# Mutating a minibinder against a dynein light chain

The starting design was an 80-residue minibinder modelled against a dynein light chain from green algae (Chlorophyta).

Target sequence: MAAAVEAASPPAAAQQQQQHGQPPDMEAFLRQAKYPLIKYTDMTAEMREEAMDVCITAVEKYPQDVEKCTQMIKDQMDKKFGAPWHVVVGRAFAYEITYELRSILYLFVGGTTGVLLWKM

Starting design: GPIPLYAKLSVRQNGRPSTLRIILDDDDEDRFVNLTISSSADEDGDQSFRVKANRPAHVEILDADGEIIAEADGKDAVLN

Backbone model:
């Protein structure tokens, strides 16, 4: 079964900076909008957390260059967990692939960017 | 608005590591891209790929220098 939507993202925690004049909960709202929404994974919790961080970082670094975002995710996964990794980035899409057990992650970052990654 | 779908996969061709690159435009807001990627390998580990999608896609195999060594277009692309 896919992991829970609010998988254990590190809190940007609560940088509850005192800011005069801003609506309450603005920071919480922005954090929720930025956290990934996991659609499916069979990764261990530790691997899932590292992979989510890779995806978030890449999408934040290249928000308008899907090719560079995709390449960064693949390069980082190959480096952290050993090649070969495969990556698809787009908006919402359906997929059919063969994958190594405990290696698939499909998630959304920023509400609009879908990322599928797996090992084979 | 539409965002391109972009994929990069590690593949083995002629005994060498190569990249499978998939690009398609996801410009239909009423339905999602449906992407099927399948592969088979011979006894030497060289792979053939089939990429199917409900949109036309451009599919390439790139060598380590980034040169295109195979390519195909369409909703059902097969590369060797």
């Amino acid at each position: 079964m896919a992991a829970a939507v609010e998988a254990a993202s590190p809190p940007a925690a609560a940088q509850q900076q005192q800011q005069h004049g801003q609506p309450p909960d603005m920071e919480a709202f922005l954090r929720q909008a930025k956290y990934p929404l996991i659609k499916y994974t069979d990764m261990t919790a530790e691997m899932r957390e590292e992979a989510m961080d890779v995806c978030i970082t890449a999408v934040e670094k290249y928000p308008q260059d899907v090719e560079k975002c995709t390449q960064m995710i693949k390069d980082q996964m190959d480096k952290k967990f050993g090649a070969p990794w495969h990556v698809v980035v787009g908006r919402a899409f359906a997929y059919e692939i063969t994958y190594e057990l405990r290696s698939i992650l499909y998630l959304f970052v920023g509400g609009t960017t879908g990322v599928l990654l797996w090992k084979m | 608005g539409p965002i391109p779908l972009y994929a990069k996969l590690s593949v083995r061709q002629n005994g060498r590591p190569s990249t499978l690159r998939i690009i398609l435009d996801d410009d239909d807001e009423d339905r999602f891209v449906n992407l099927t990627i399948s592969s088979s390998a011979d006894e030497d580990g060289d792979q053939s790929f089939r990429v199917k999608a409900n949109r036309p896609a451009h599919v390439e195999i790139l060598d380590a220098d980034g040169e295109i060594i195979a390519e195909a277009d369409g909703k059902d692309a097969v590369l060797n």

Two binder strands paired with the target through backbone hydrogen bonds. Strand 1 ran along target H86 to V89, setting L5, A7 and L9 against a surface formed by target H86, V88, F93 and W118, while binder Y6 and K8 faced a target helix. Strand 3 and the loop before it paired with target A94 and E96. Binder R21 and D26 formed salt bridges with target E67 and R91, respectively.

All structures and binding effects here come from calculation, not experiment.

## I3L

Binder I3, in a loop, only grazed target V66 and R91. Leucine reduced predicted binding. The variant could not be placed reliably, and such light original contacts do not explain the loss.

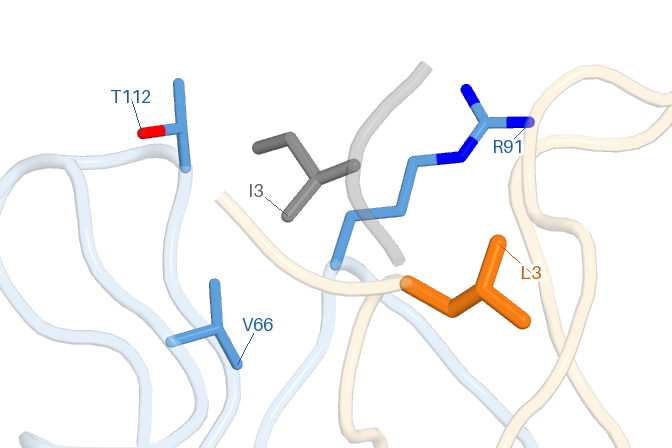
I3L laid onto the earlier pose, with the old side chain gray, the new one orange, and target V66, R91 and T112 blue. Here and below, any dashes link polar atoms that lie close in one sampled model; the text goes by what most predictions agree on, which may be fewer bonds.

## L5N

On strand 1, L5 rested against target V88 and F93. With asparagine, the design was predicted to bind more weakly. No dependable pose emerged; a polar amide probably suits these hydrophobic neighbors poorly.

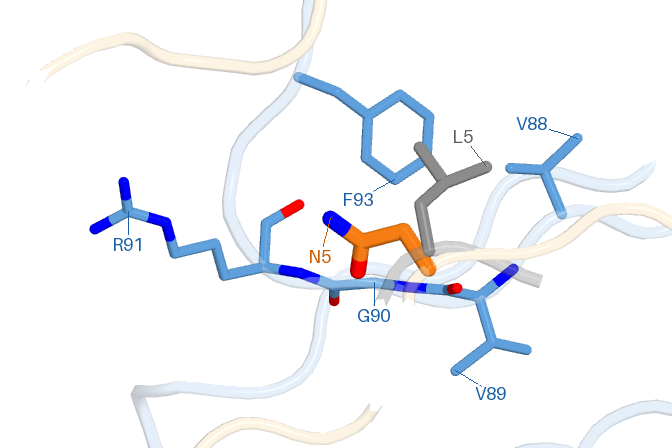
L5N laid onto the earlier pose, near target V88 and F93.

## L5M

Methionine offered target V88 and F93 a flexible, unbranched replacement for L5. Predicted binding fell, and the pose was uncertain. Hydrophobicity alone seemed insufficient, suggesting that leucine's shape mattered too.

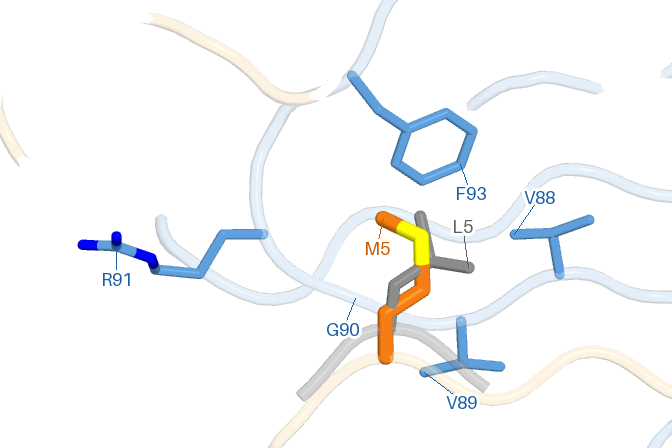
L5M beside target V88 and F93.

## D26E

This mutation lengthened the loop side chain that formed a salt bridge with target R91. The variant was expected to be a weaker binder. Its charge was preserved, and without a reliable pose the cause remained unclear.

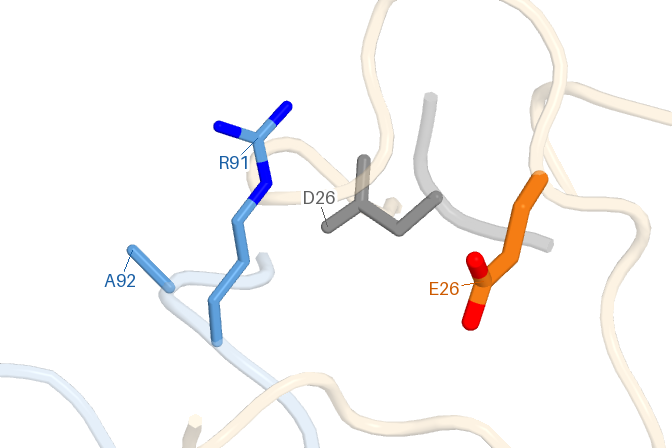
D26E laid onto the earlier pose, near target R91 and A92.

## Y6S

Y6 on strand 1 lay against target V66 and E67, its backbone paired with target V89. Serine reduced predicted binding and left the placement unresolved. It probably could not cover the helix as the ring had.

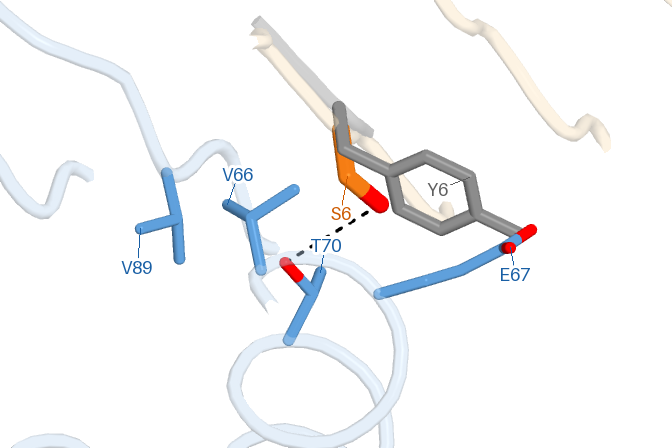
Y6S with target V66, E67, T70 and V89.

## L9K

Further along strand 1, L9 contacted the rings of target H86 and W118. The lysine variant was predicted to bind far more weakly. It had no convincing pose, plausibly because burying a charge against those rings is costly.

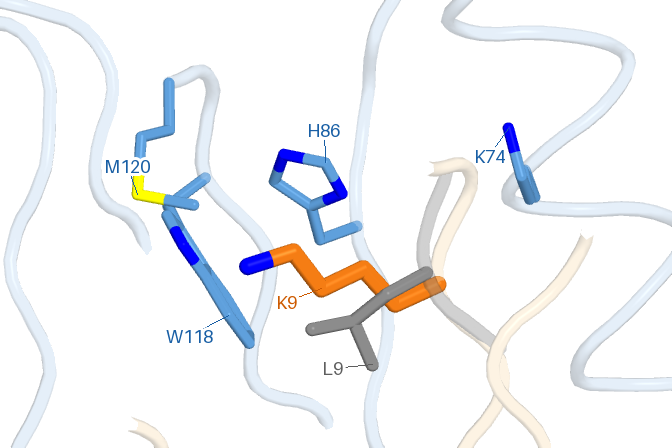
L9K laid onto the earlier pose, near target H86 and W118.

## L9Y

Tyrosine replaced the same leucine, offering target H86 and W118 an aromatic partner. Predicted binding was reduced, though less than with lysine. The pose was uncertain, but both results suggested a preference for a compact, nonpolar side chain.

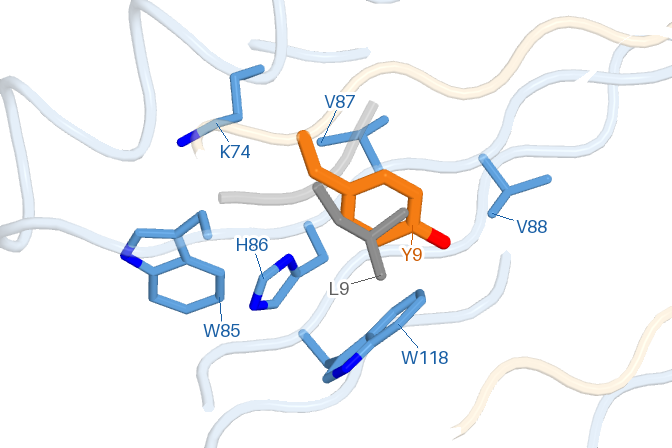
L9Y near target H86, V88 and W118.

## S38T

S38 on strand 3 had no persistent contact with the target. Threonine improved predicted binding, and S38T entered the working design. T38 made no lasting contact either, although binder F32 now touched target R91. Threonine's branched side chain favors strands, so it may have steadied the binder.

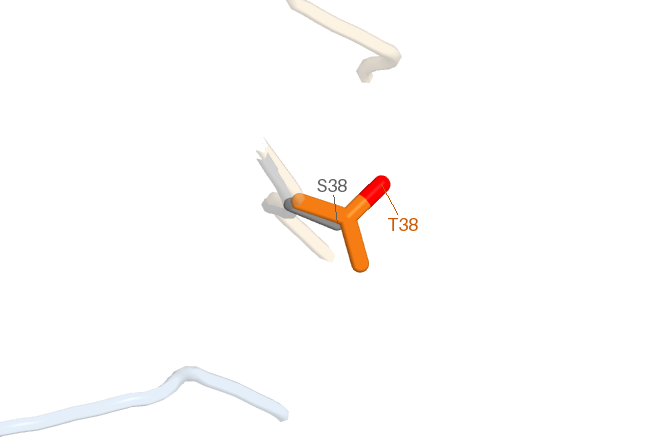
S38T, with no target residue close enough to draw.

## Y6W

In the working design, Y6 touched target V66, E67 and T70 and hydrogen-bonded to E67. Tryptophan sharply reduced predicted binding, leaving no trustworthy pose. Given the serine result, this site seemed to suit a ring of tyrosine's size, perhaps with its hydroxyl.

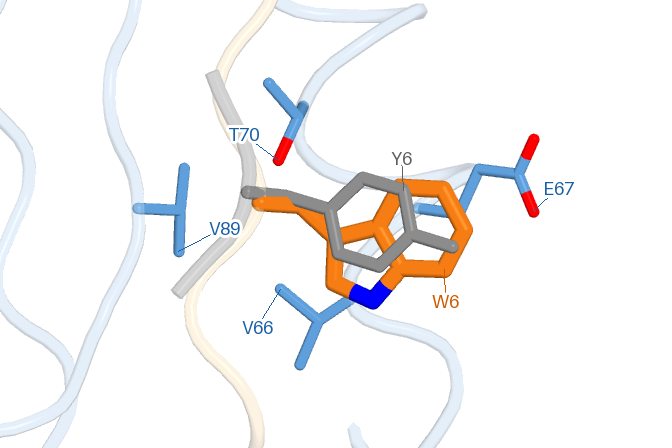
Y6W with target V66, E67, T70 and V89.

## L35E

L35 on strand 3 leaned on target V88 while its backbone bonded to target A94 and E96. The glutamate variant was expected to be a much weaker binder. Its placement was unresolved; a carboxylate would probably lose water here without gaining a charged partner.

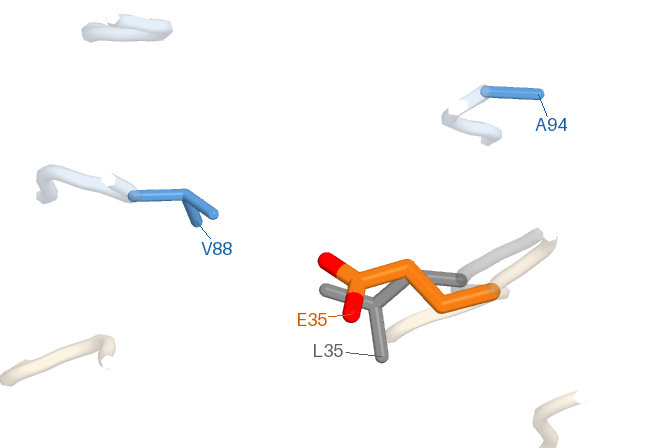
L35E beside target V88 and A94.

## A70S

Binder A70, on strand 6, made no sustained target contact. Serine lowered predicted binding. It made none either, but binder R31 lost a backbone hydrogen bond to target R91, and binder F32 and N34 lost contact with target R91 and A94, respectively. An indirect effect on the fold is possible.

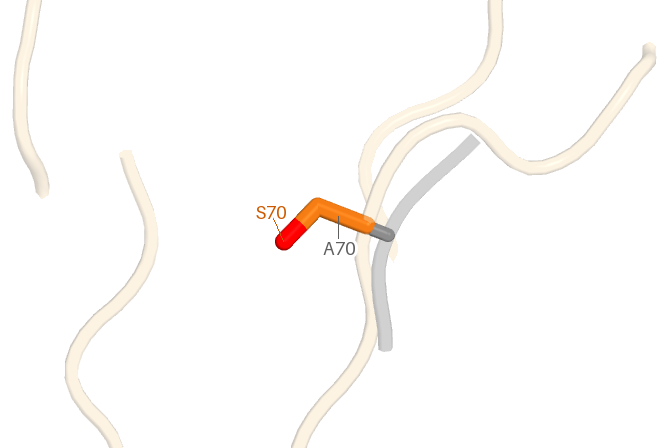
A70S, with no target residue near enough to show.

## L5F

Phenylalanine put a ring where L5 met target V88 and F93. Predicted binding dropped steeply, and no reliable pose was found. The ring may have crowded the site; all three replacements pointed to a close fit around leucine.

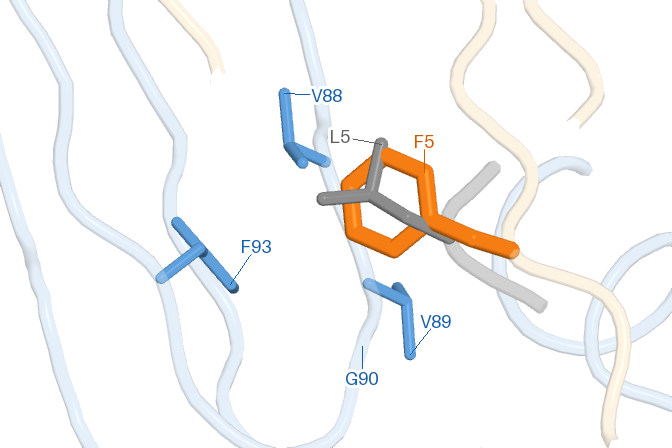
L5F near target V88 and F93.

## K8F

K8 on strand 1 touched target T70 and Q71, with a hydrogen bond to Q71. With phenylalanine, the design was predicted to bind more tightly, and K8F joined S38T in the working design.

F8 spread across target E67, T70, Q71 and K74 and kept the backbone pairing with target V87. Broader packing along the helix probably outweighed the lost Q71 bond and the losses elsewhere: binder Y6's hydrogen bond to target E67, and the contacts of binder R31 and F32 with target R91. Even polar side chains have carbon segments on which a ring can rest.

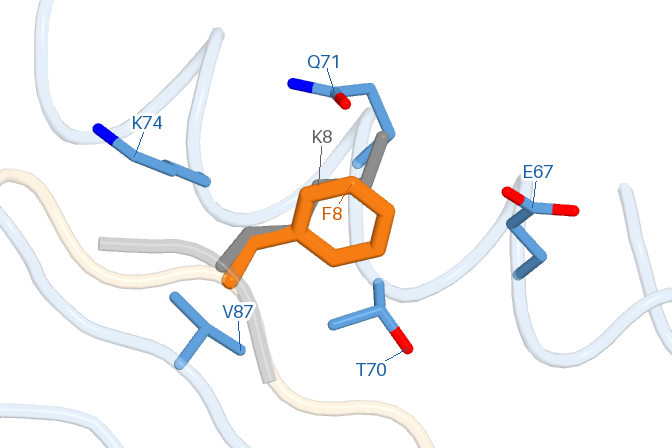
K8F with target E67, T70, Q71, K74 and V87.

## D26E alongside S38T and K8F

D26 now lay against target R91 as well as forming the salt bridge. Glutamate reduced predicted binding in this setting too. E26 kept both interactions, while binder F49 gained contact with target M120 and binder N34 lost contact with target A94. The extra length may have shifted the loop, though the contacts give no clear explanation.

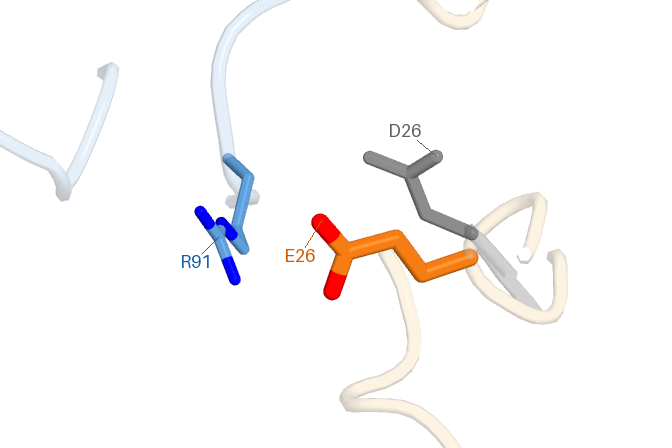
D26E beside target R91, with the old binder laid onto the new pose.

## A7Y

The methyl group of A7, on strand 1, sat against target V88. Tyrosine was expected to make a far weaker binder. The variant could not be positioned with confidence, probably because the paired strands left little room for a ring.

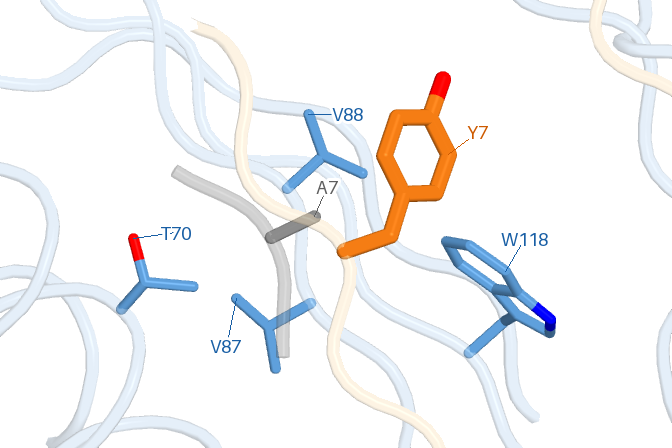
A7Y among target T70, V87, V88 and W118.

## I37H

I37 on strand 3 touched target W118 and paired its backbone with target E96. Histidine greatly reduced predicted binding and gave no dependable pose. The polar ring likely sacrificed both hydrophobic packing and isoleucine's preference for strands.

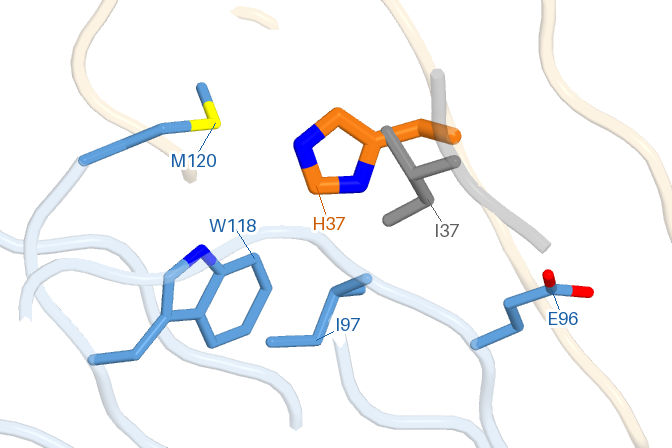
I37H laid onto the earlier pose, near target E96, I97, W118 and M120.

## T36S

Its neighbor T36 rested against target E96. Serine improved predicted binding, so T36S was carried forward. S36 only brushed that glutamate, and the diminished contact does not by itself account for the gain.

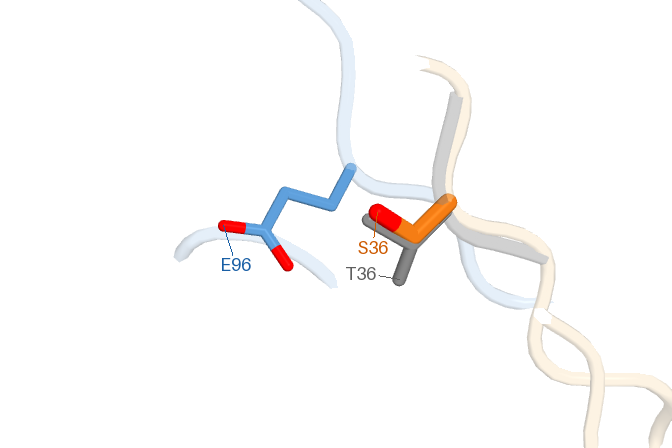
T36S beside target E96.

## F32E

F32, in the loop before strand 3, contacted target A92. The glutamate variant was predicted to bind more tightly and became the working design.

E32 touched target A92 and F93 and hydrogen-bonded to the backbone of target A94, which phenylalanine's side chain cannot do. Binder D28 lost a backbone hydrogen bond to target R91, but binder R55 no longer sat close to that same arginine. The new bond and reduced repulsion may both have helped.

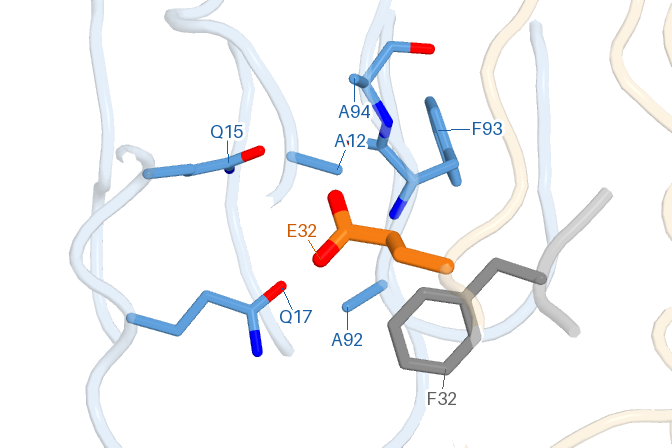
F32E with target Q15, A92, F93 and A94.

## The final design and what this target wants

The best design combined K8F, F32E, T36S and S38T. It was predicted to bind far more tightly than the starting design, with a confidently modelled interface.

Final sequence: GPIPLYAFLSVRQNGRPSTLRIILDDDDEDREVNLSITSSADEDGDQSFRVKANRPAHVEILDADGEIIAEADGKDAVLN

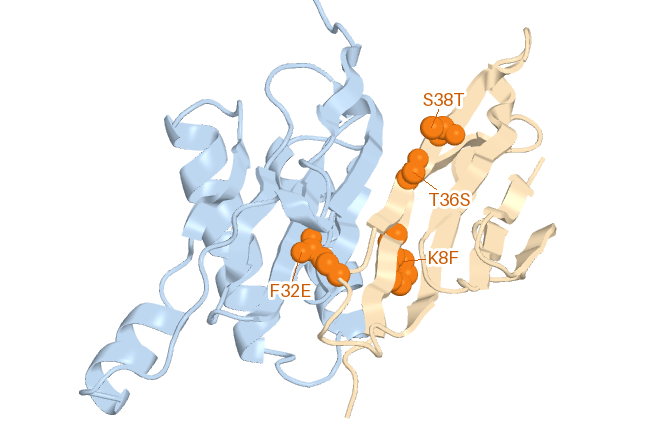
The final complex, with the target pale blue, the binder pale orange, and the mutated side chains as orange spheres.

The predictions favor a binder that pairs one strand with target V87 and V89 and another with target A94 and E96. Against the hydrophobic surface of target V88, F93 and W118, they favor leucine at binder positions 5, 9 and 35, a small alanine at 7, and isoleucine at 37. Facing the target helix, they prefer tyrosine at binder position 6 and phenylalanine at 8.

In the binder's loops, they favor isoleucine at 3, aspartate over glutamate at 26 beside target R91, and glutamate at 32 to reach the target backbone. Serine at 36 and threonine at 38 were also preferred, for less clear reasons. The changes to avoid most, judging by the largest predicted losses, are charges at binder positions 9 and 35, rings at 5, 7 and 37, and a larger ring at 6.